# Mutating a minibinder against a LysR substrate-binding domain

The target was a LysR substrate-binding domain-containing protein from Ensifer.

Target sequence: MFRLHGAALDVDLTDVLVDLAHSGVDVALRIARAPGANLIARKIAPVRMIACASPGYLARRGTPRQPSDLGSHETLSYSYLSLGDSWMFYDVEGRETQVRIHPVVHATNGDLLRALALAGGGVIVQPDFIVEDDIAMGRLVPLLEGWHLSAFNLYAVYLSRRHLSPKVRVFIDYLVETLGKP

Starting binder sequence: MTIEEKIDKYLDEIEEFVEKNLKIDDKLFGPGSASSSIKEFLLKKLRTPEGREKLRKLLEEDLKEENQ

Co-folded model of the target and the binder:
Amino acid sequence: MFRLHGAALDVDLTDVLVDLAHSGVDVALRIARAPGANLIARKIAPVRMIACASPGYLARRGTPRQPSDLGSHETLSYSYLSLGDSWMFYDVEGRETQVRIHPVVHATNGDLLRALALAGGGVIVQPDFIVEDDIAMGRLVPLLEGWHLSAFNLYAVYLSRRHLSPKVRVFIDYLVETLGKP
Amino acid sequence: MTIEEKIDKYLDEIEEFVEKNLKIDDKLFGPGSASSSIKEFLLKKLRTPEGREKLRKLLEEDLKEENQ
Repeated sequence: MFRLHGAALDVDLTDVLVDLAHSGVDVALRIARAPGANLIARKIAPVRMIACASPGYLARRGTPRQPSDLGSHETLSYSYLSLGDSWMFYDVEGRETQVRIHPVVHATNGDLLRALALAGGGVIVQPDFIVEDDIAMGRLVPLLEGWHLSAFNLYAVYLSRRHLSPKVRVFIDYLVETLGKP
Repeated sequence: MTIEEKIDKYLDEIEEFVEKNLKIDDKLFGPGSASSSIKEFLLKKLRTPEGREKLRKLLEEDLKEENQ
């Protein structure tokens, strides 16, 4: 069993470090709730997850008004989520609601899920910056805005505490300035 | 090499790094599921004149600090 207290986190941290060392790359980007206990990391930006769908889908199926409505909607989900076919919502008071969904598509590729949603195929959950242009242009409509999905952060993760190269250091600073502000 | 030439070189190297070498740990979404979307978003930002100019300014600041 690899999943004792903190054991799963330790395996994940080891995989990132091995990948960096093997590739010879100074830094990786990571989306997580926290940076990890044994990683050198810098927070770049919060990542909000957004439920959204196309106007055409909503015209056909109606707009969900609360998370539990998603059980009767067409959903497009990632294949390997730890909660399986469930999405977690939090109200303004932080109370959890885990919603069982019935995906019409499972995919390992987020670009495919986004393309299917744009075509009216159903409801997706994506990081906000991935769909921000689609929402701004009206191609996707944000849903359930009175609730929050799980919140994450984008981190830069380093192999070493020593100086990063100038190009990597500046790239991380650029990301913090560009993505860390609304 | 002048400071300006060094900065121009670094601008190109950063774009190449993001395109070819940047690793993204997206295990929360499943193996490799969001990596391409994140890379394309970052490359789109870096390739704008505004993005390149912001990056140039940060490189100038970083190189001045390093030389002090």

All structures and outcomes here came from computed predictions of the interface, not from measurements.

## K45→E

The K45→E variant was predicted to bind about as well as the starting design, which remained the reference, the best design so far. In the binder's second helix, K45 had rested against target T178 and made a backbone hydrogen bond to target Y174. Glutamate kept the T178 contact but lost the bond. Tolerance of this reversal suggested that the positive charge contributed little.

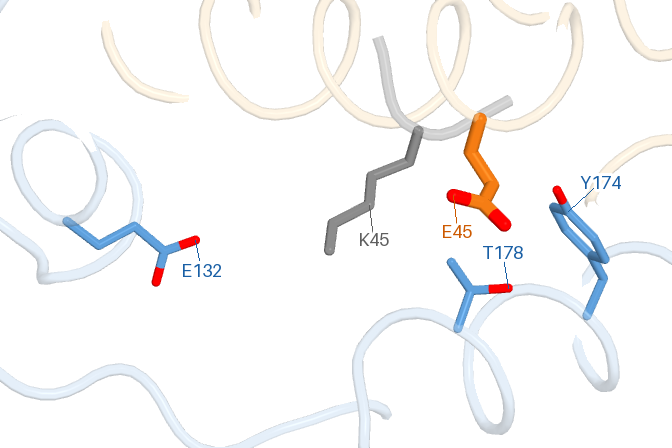
Binder K45→E near target E132, Y174 and T178, with the old side chain gray, the new one orange and target residues blue. Each close-up shows one of several predicted models, with close polar atoms joined by dashes; the text follows the consensus of the predictions, so the two can differ.

## L28→F and K54→Q

There was reason to expect that L28→F with K54→Q made binding neither stronger nor weaker. In the binder's loop, L28 had touched target I31 and F152, whereas the larger phenylalanine met only F152. In the third helix, glutamine retained the lysine's contact with target Y174 and added a hydrogen bond to target E177. Gains and losses may have balanced, and neither mutation was kept.

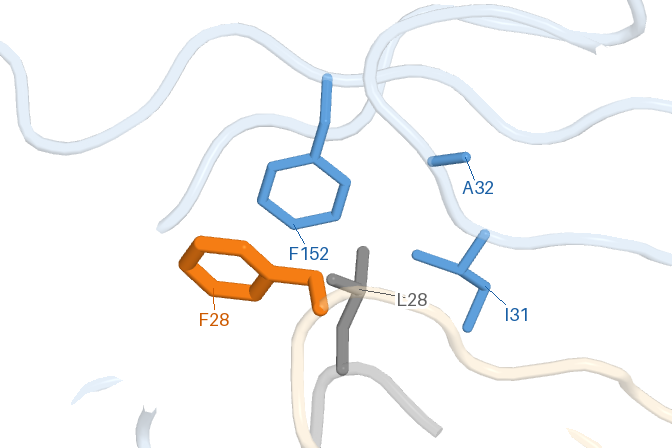
Binder L28→F beside target I31, A32 and F152.

## A34→M

Our calculations indicated that A34→M favored complex formation. Alanine, in the binder's second helix, had only grazed target Y78. Methionine reached both Y78 and target P127, probably because its long, flexible side chain could cover nonpolar ring surfaces beyond the reach of a methyl group. Nearby, binder F29 traded target P127 for F152, and binder I38 replaced L28 against target I31. This variant became the reference.

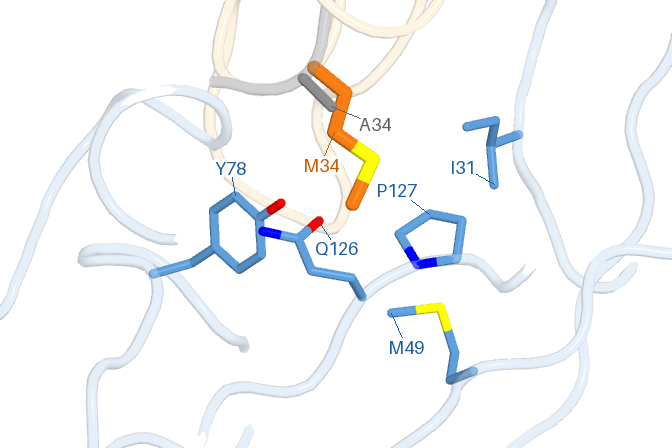
Binder A34→M among target I31, M49, Y78, Q126 and P127.

## D25→E and L28→P

The variant with D25→E and L28→P was predicted to bind less avidly than the reference and was dropped. D25 lay in the binder's strand, pairing through backbone hydrogen bonds with target L29 and I31 and forming a salt bridge with target R30. Glutamate, one carbon longer, preserved these but lost contact with target V16. Proline shifted the contact at loop position 28 from target F152 to I31. Either the longer acid or the stiffer loop could have been responsible.

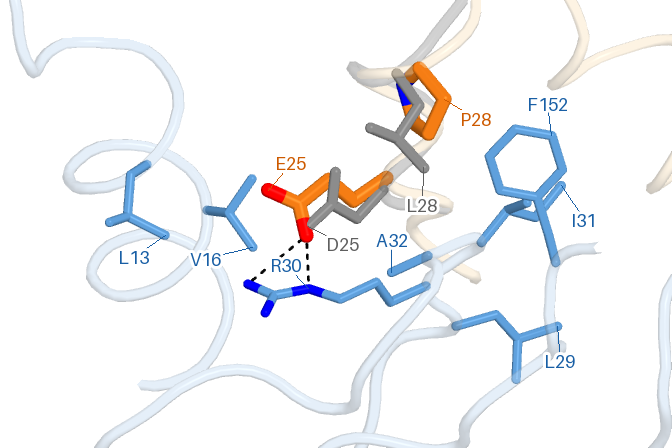
Binder D25→E and L28→P with target V16, L29, R30, I31 and F152.

## S37→M and K45→L

There was reason to expect that S37→M with K45→L, both in the second helix, strengthened binding. Serine had hydrogen-bonded to target D111 and touched target I130. Methionine gave up that bond but lay across target G110, D111 and I130. Leucine kept the backbone hydrogen bond at position 45 and settled against target Y174, T178 and L179. Burying more nonpolar surface plausibly outweighed the lost bond, although neither mutation could be credited alone. Both entered the reference.

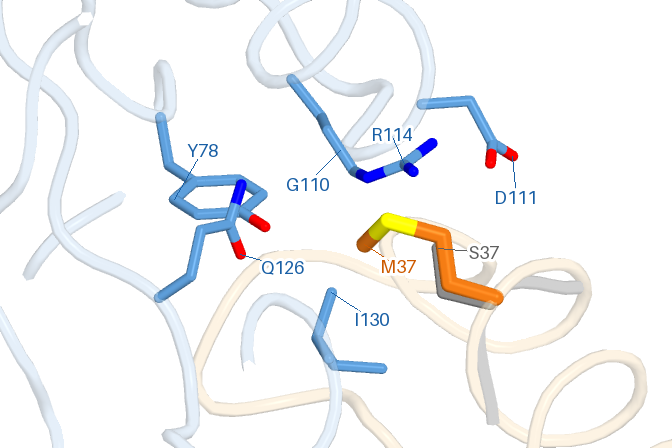
Binder S37→M near target G110, D111, R114 and I130.

## V18→L and L42→F

Our calculations indicated that V18→L with L42→F strongly disfavored complex formation, so the reference stood. In the first helix, leucine touched target F171 just as valine had. In the second, L42 had met only target L175, while phenylalanine also reached target L29, L154 and F171. However, binder I14, F17 and L22 lost their respective contacts with target K167, V25 and F171. The added bulk may have crowded its neighbors aside, a reminder to look beyond the mutated residue when judging a fit.

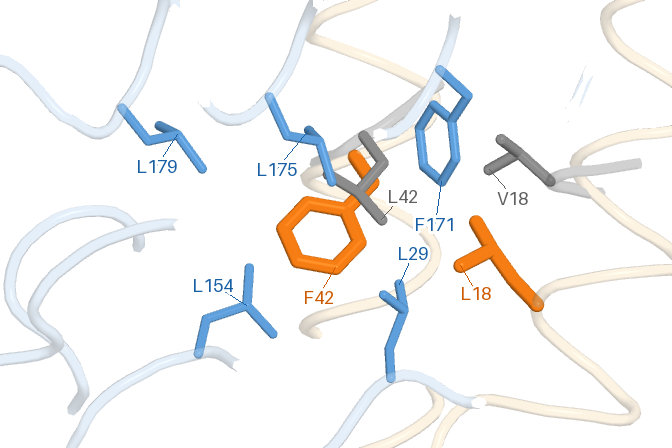
Binder L42→F and V18→L among target L29, L154, F171 and L175.

## F17→Y and I24→M

The variant carrying F17→Y and I24→M was expected to bind less avidly than the reference. F17, in the first helix, had nestled among target V25, V27, V168 and F171, but tyrosine retained only V168. In the strand, methionine touched target L29 as isoleucine had. A hydroxyl group is costly to bury without a hydrogen-bonding partner, which made tyrosine the likelier cause, though it was not tested alone. Neither mutation was carried forward.

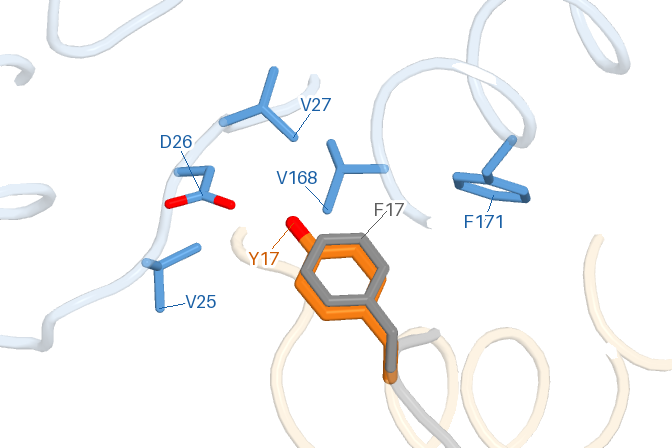
Binder F17→Y beside target V25, V27, V168 and F171.

## I24→F and L58→I

There was reason to expect that I24→F with L58→I weakened binding, and the pair was discarded. Position 24 still contacted target L29. In the third helix, L58 had touched target Y174 and E177, whereas isoleucine met target V170, D173 and Y174. These local contacts did not clearly explain the result. Elsewhere, binder F17 lost target F171 and binder F29 lost target F152, possibly because the altered side chains shifted how the binder sat.

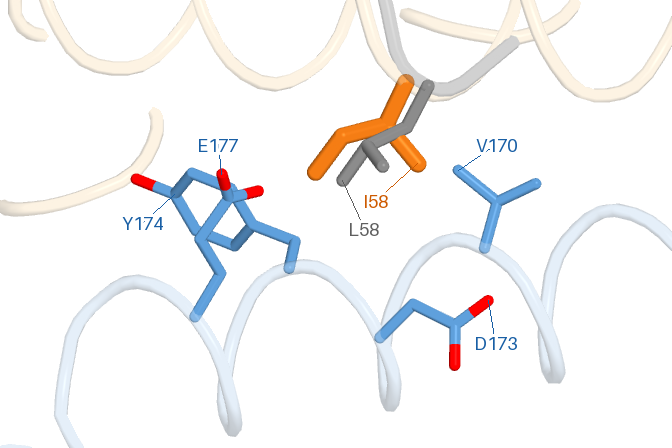
Binder L58→I alongside target V170, D173, Y174 and E177.

## F17→H

Our calculations indicated that F17→H strongly disfavored complex formation. Of the phenylalanine's partners, target V25, V27, V168 and F171, histidine kept only V25. Its smaller, polar ring apparently suited this hydrophobic patch poorly, and a new salt bridge between binder E13 and target K167 did not compensate. As a lone mutation, it tied the loss to position 17 and supported the earlier suspicion about tyrosine. The reference was unchanged.

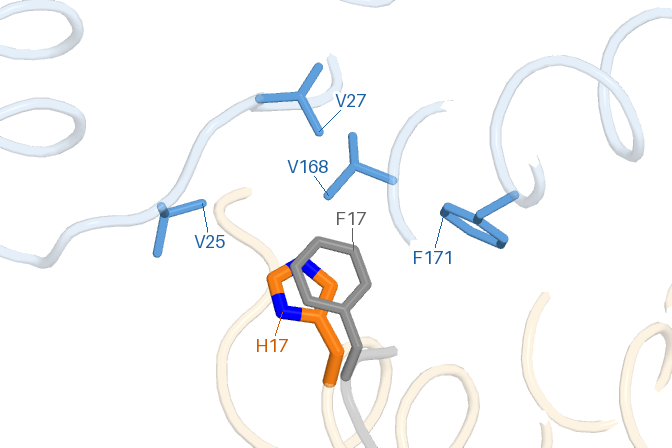
Binder F17→H facing target V25, V27, V168 and F171.

## F17→M and L28→P

The variant with F17→M and L28→P was predicted to bind more avidly than the reference, and replaced it. Methionine kept target V25 and F171, gave up V27 and V168, and added K167. Binder N21 and L22 picked up target V25 and V27, respectively. Unlike histidine or tyrosine, methionine offered a flexible, nonpolar chain, which may have let its neighbors share the patch.

In the loop, proline kept the leucine's contact with target F152 but lost target A32. Proline had also appeared in the poorer variant containing D25→E, so its own contribution remained uncertain.

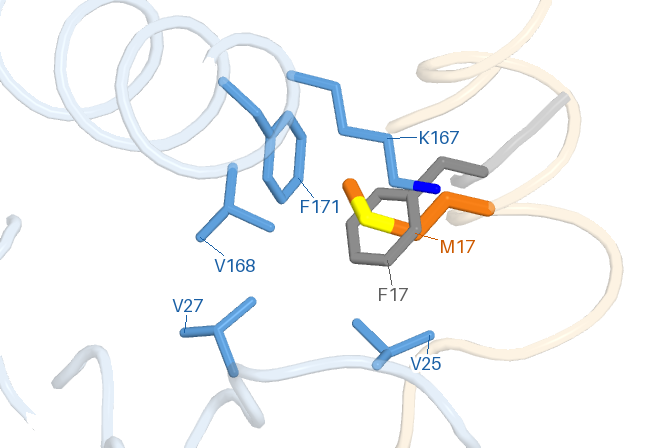
Binder F17→M among target V25, V27, K167, V168 and F171.

## L58→F

There was reason to expect that L58→F left binding neither stronger nor weaker. In the current reference, leucine lay against target V170, D173, Y174 and E177, and phenylalanine retained all but V170. An aromatic ring seemed to offer no advantage on this partly charged helix surface, and leucine stayed.

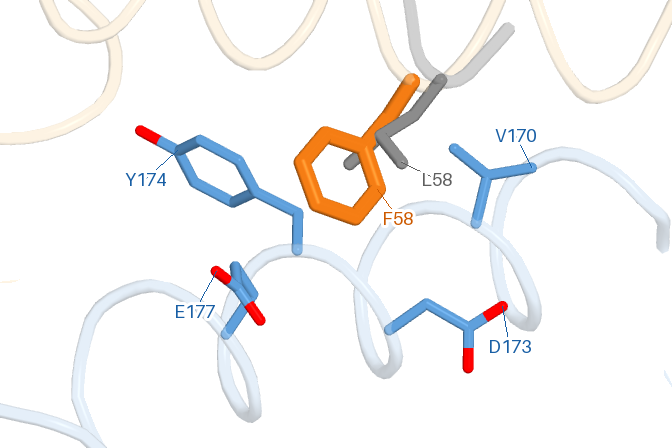
Binder L58→F against target V170, D173, Y174 and E177.

## E13→W

Our calculations indicated that E13→W was neutral toward complex formation. Glutamate, in the first helix, had scarcely reached target K167, while tryptophan leaned on both K167 and target V168. Meanwhile, binder N21 lost target V25, and binder K54 lost its salt bridge to target E177. The new packing may have been too peripheral to matter, or offset by those losses. The mutation was not kept.

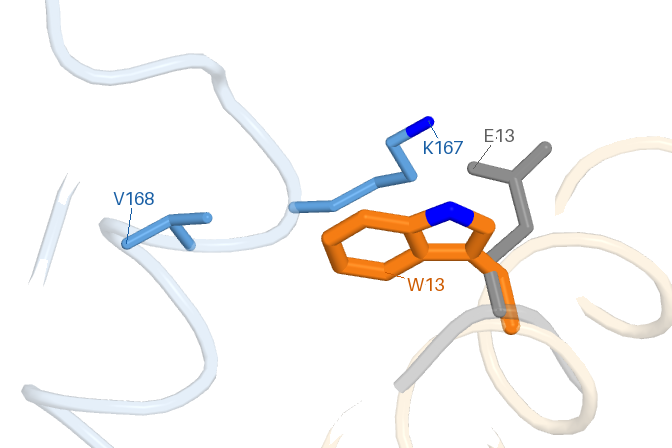
Binder E13→W next to target K167 and V168.

## M37→I and L59→K

The variant with M37→I and L59→K was predicted to bind far less avidly than the reference and was rejected. The shorter, branched isoleucine kept target G110 and I130 but lost D111, and neighboring binder I38 lost target I31 and F129. In the third helix, lysine still touched target V170, but brought a charge to what had been a hydrophobic pairing. Poorer packing of the second helix, the cost of partly burying that charge, or both could have explained the drop.

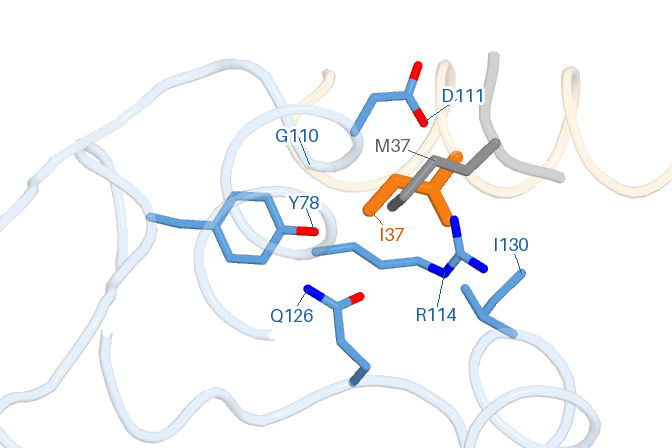
Binder M37→I near target G110, D111, R114 and I130.

## D62→L

There was reason to expect that D62→L made little difference to binding. Aspartate, in the third helix, had formed a salt bridge with target R169 and touched target V170. Leucine kept V170 and added target P166, but the bridges to R169 from both binder D62 and E66 disappeared. Nonpolar contact appeared to substitute for charge pairing without improving on it, so the reference stood.

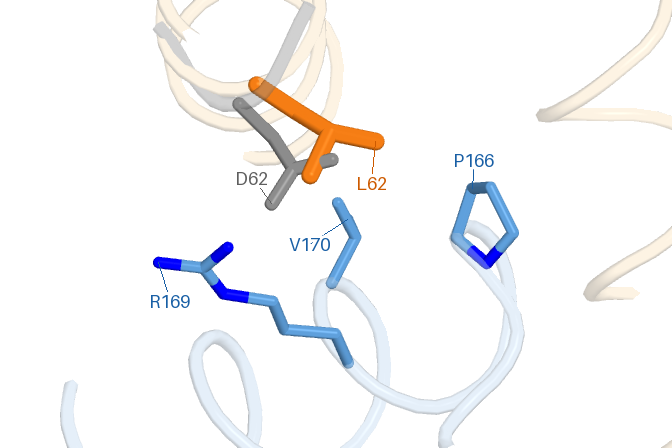
Binder D62→L beside target P166, R169 and V170.

## L42→M and L55→H

Our calculations indicated that L42→M with L55→H neither favored nor disfavored complex formation. Methionine added target L29 to the existing contact with L175, and histidine, in the third helix, added target F171 to Y174. Binder L22, however, lost F171. A flexible chain may have fitted position 42 more easily than the rigid phenylalanine, though different accompanying mutations blurred that comparison. Neither change was retained.

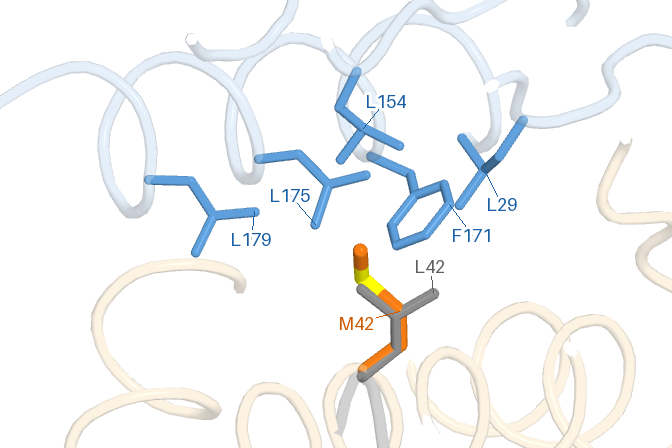
Binder L42→M among target L29, L154, F171 and L175.

## L58→K

The L58→K variant was expected to bind about as well as the reference and did not replace it. Lysine kept target D173 and Y174, lost V170, and formed a salt bridge with target E177. Because binder K54 lost its own bridge to E177, the acid had simply changed partners, which probably limited any benefit.

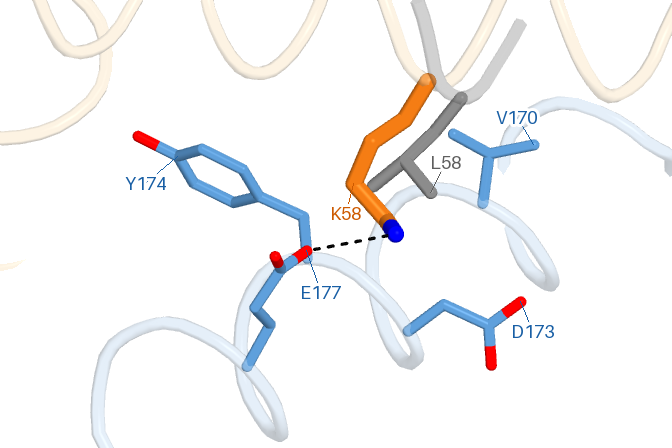
Binder L58→K alongside target V170, D173, Y174 and E177.

## The final design

The best design was the reference established by F17→M and L28→P, which also carried A34→M, S37→M and K45→L. It was predicted to bind far better than the start, and its interface was modelled with confidence.

Final binder sequence: MTIEEKIDKYLDEIEEMVEKNLKIDDKPFGPGSMSSMIKEFLLKLLRTPEGREKLRKLLEEDLKEENQ

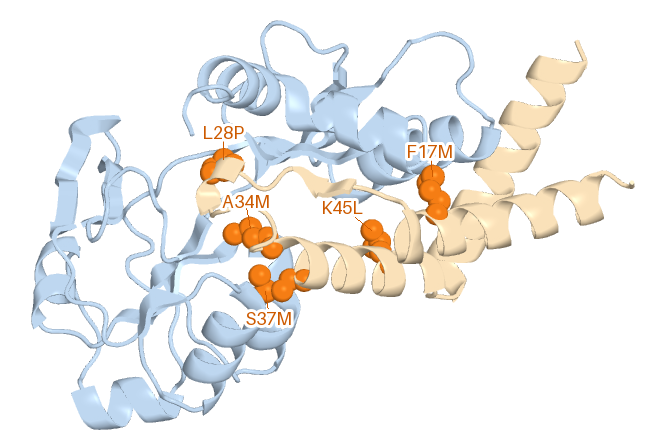
The final complex, with the target pale blue, the binder pale orange and side chains that differ from the start as orange spheres.

## What this target wanted from a binder

The predictions favored nonpolar side chains with enough reach along the binder's second helix. The clearest case was M34 against target Y78 and P127. Binder M37, over target G110, D111 and I130, and binder L45, by target T178 and L179, were favored as a pair. Position 17 called for a hydrophobic residue facing target V25 and F171, either phenylalanine or, alongside P28, methionine.

Around these positions, the best model retained backbone pairing from binder K23 and D25 to target L29 and I31, a salt bridge from D25 to target R30, and binder L59 against target V170. Binder positions 13, 58 and 62 tolerated some quite different side chains, but without predicted gain.

The predictions argued most directly against histidine at position 17. With less certainty, because the mutations came in pairs, they also disfavored F17→Y with I24→M, I24→F with L58→I, and D25→E with L28→P. The pairs most to avoid were V18→L with L42→F, which added bulk near target F171, and M37→I with L59→K. Overall, they favored hydrophobic side chains that fitted the available space, while extra contacts alone were no guarantee of improvement.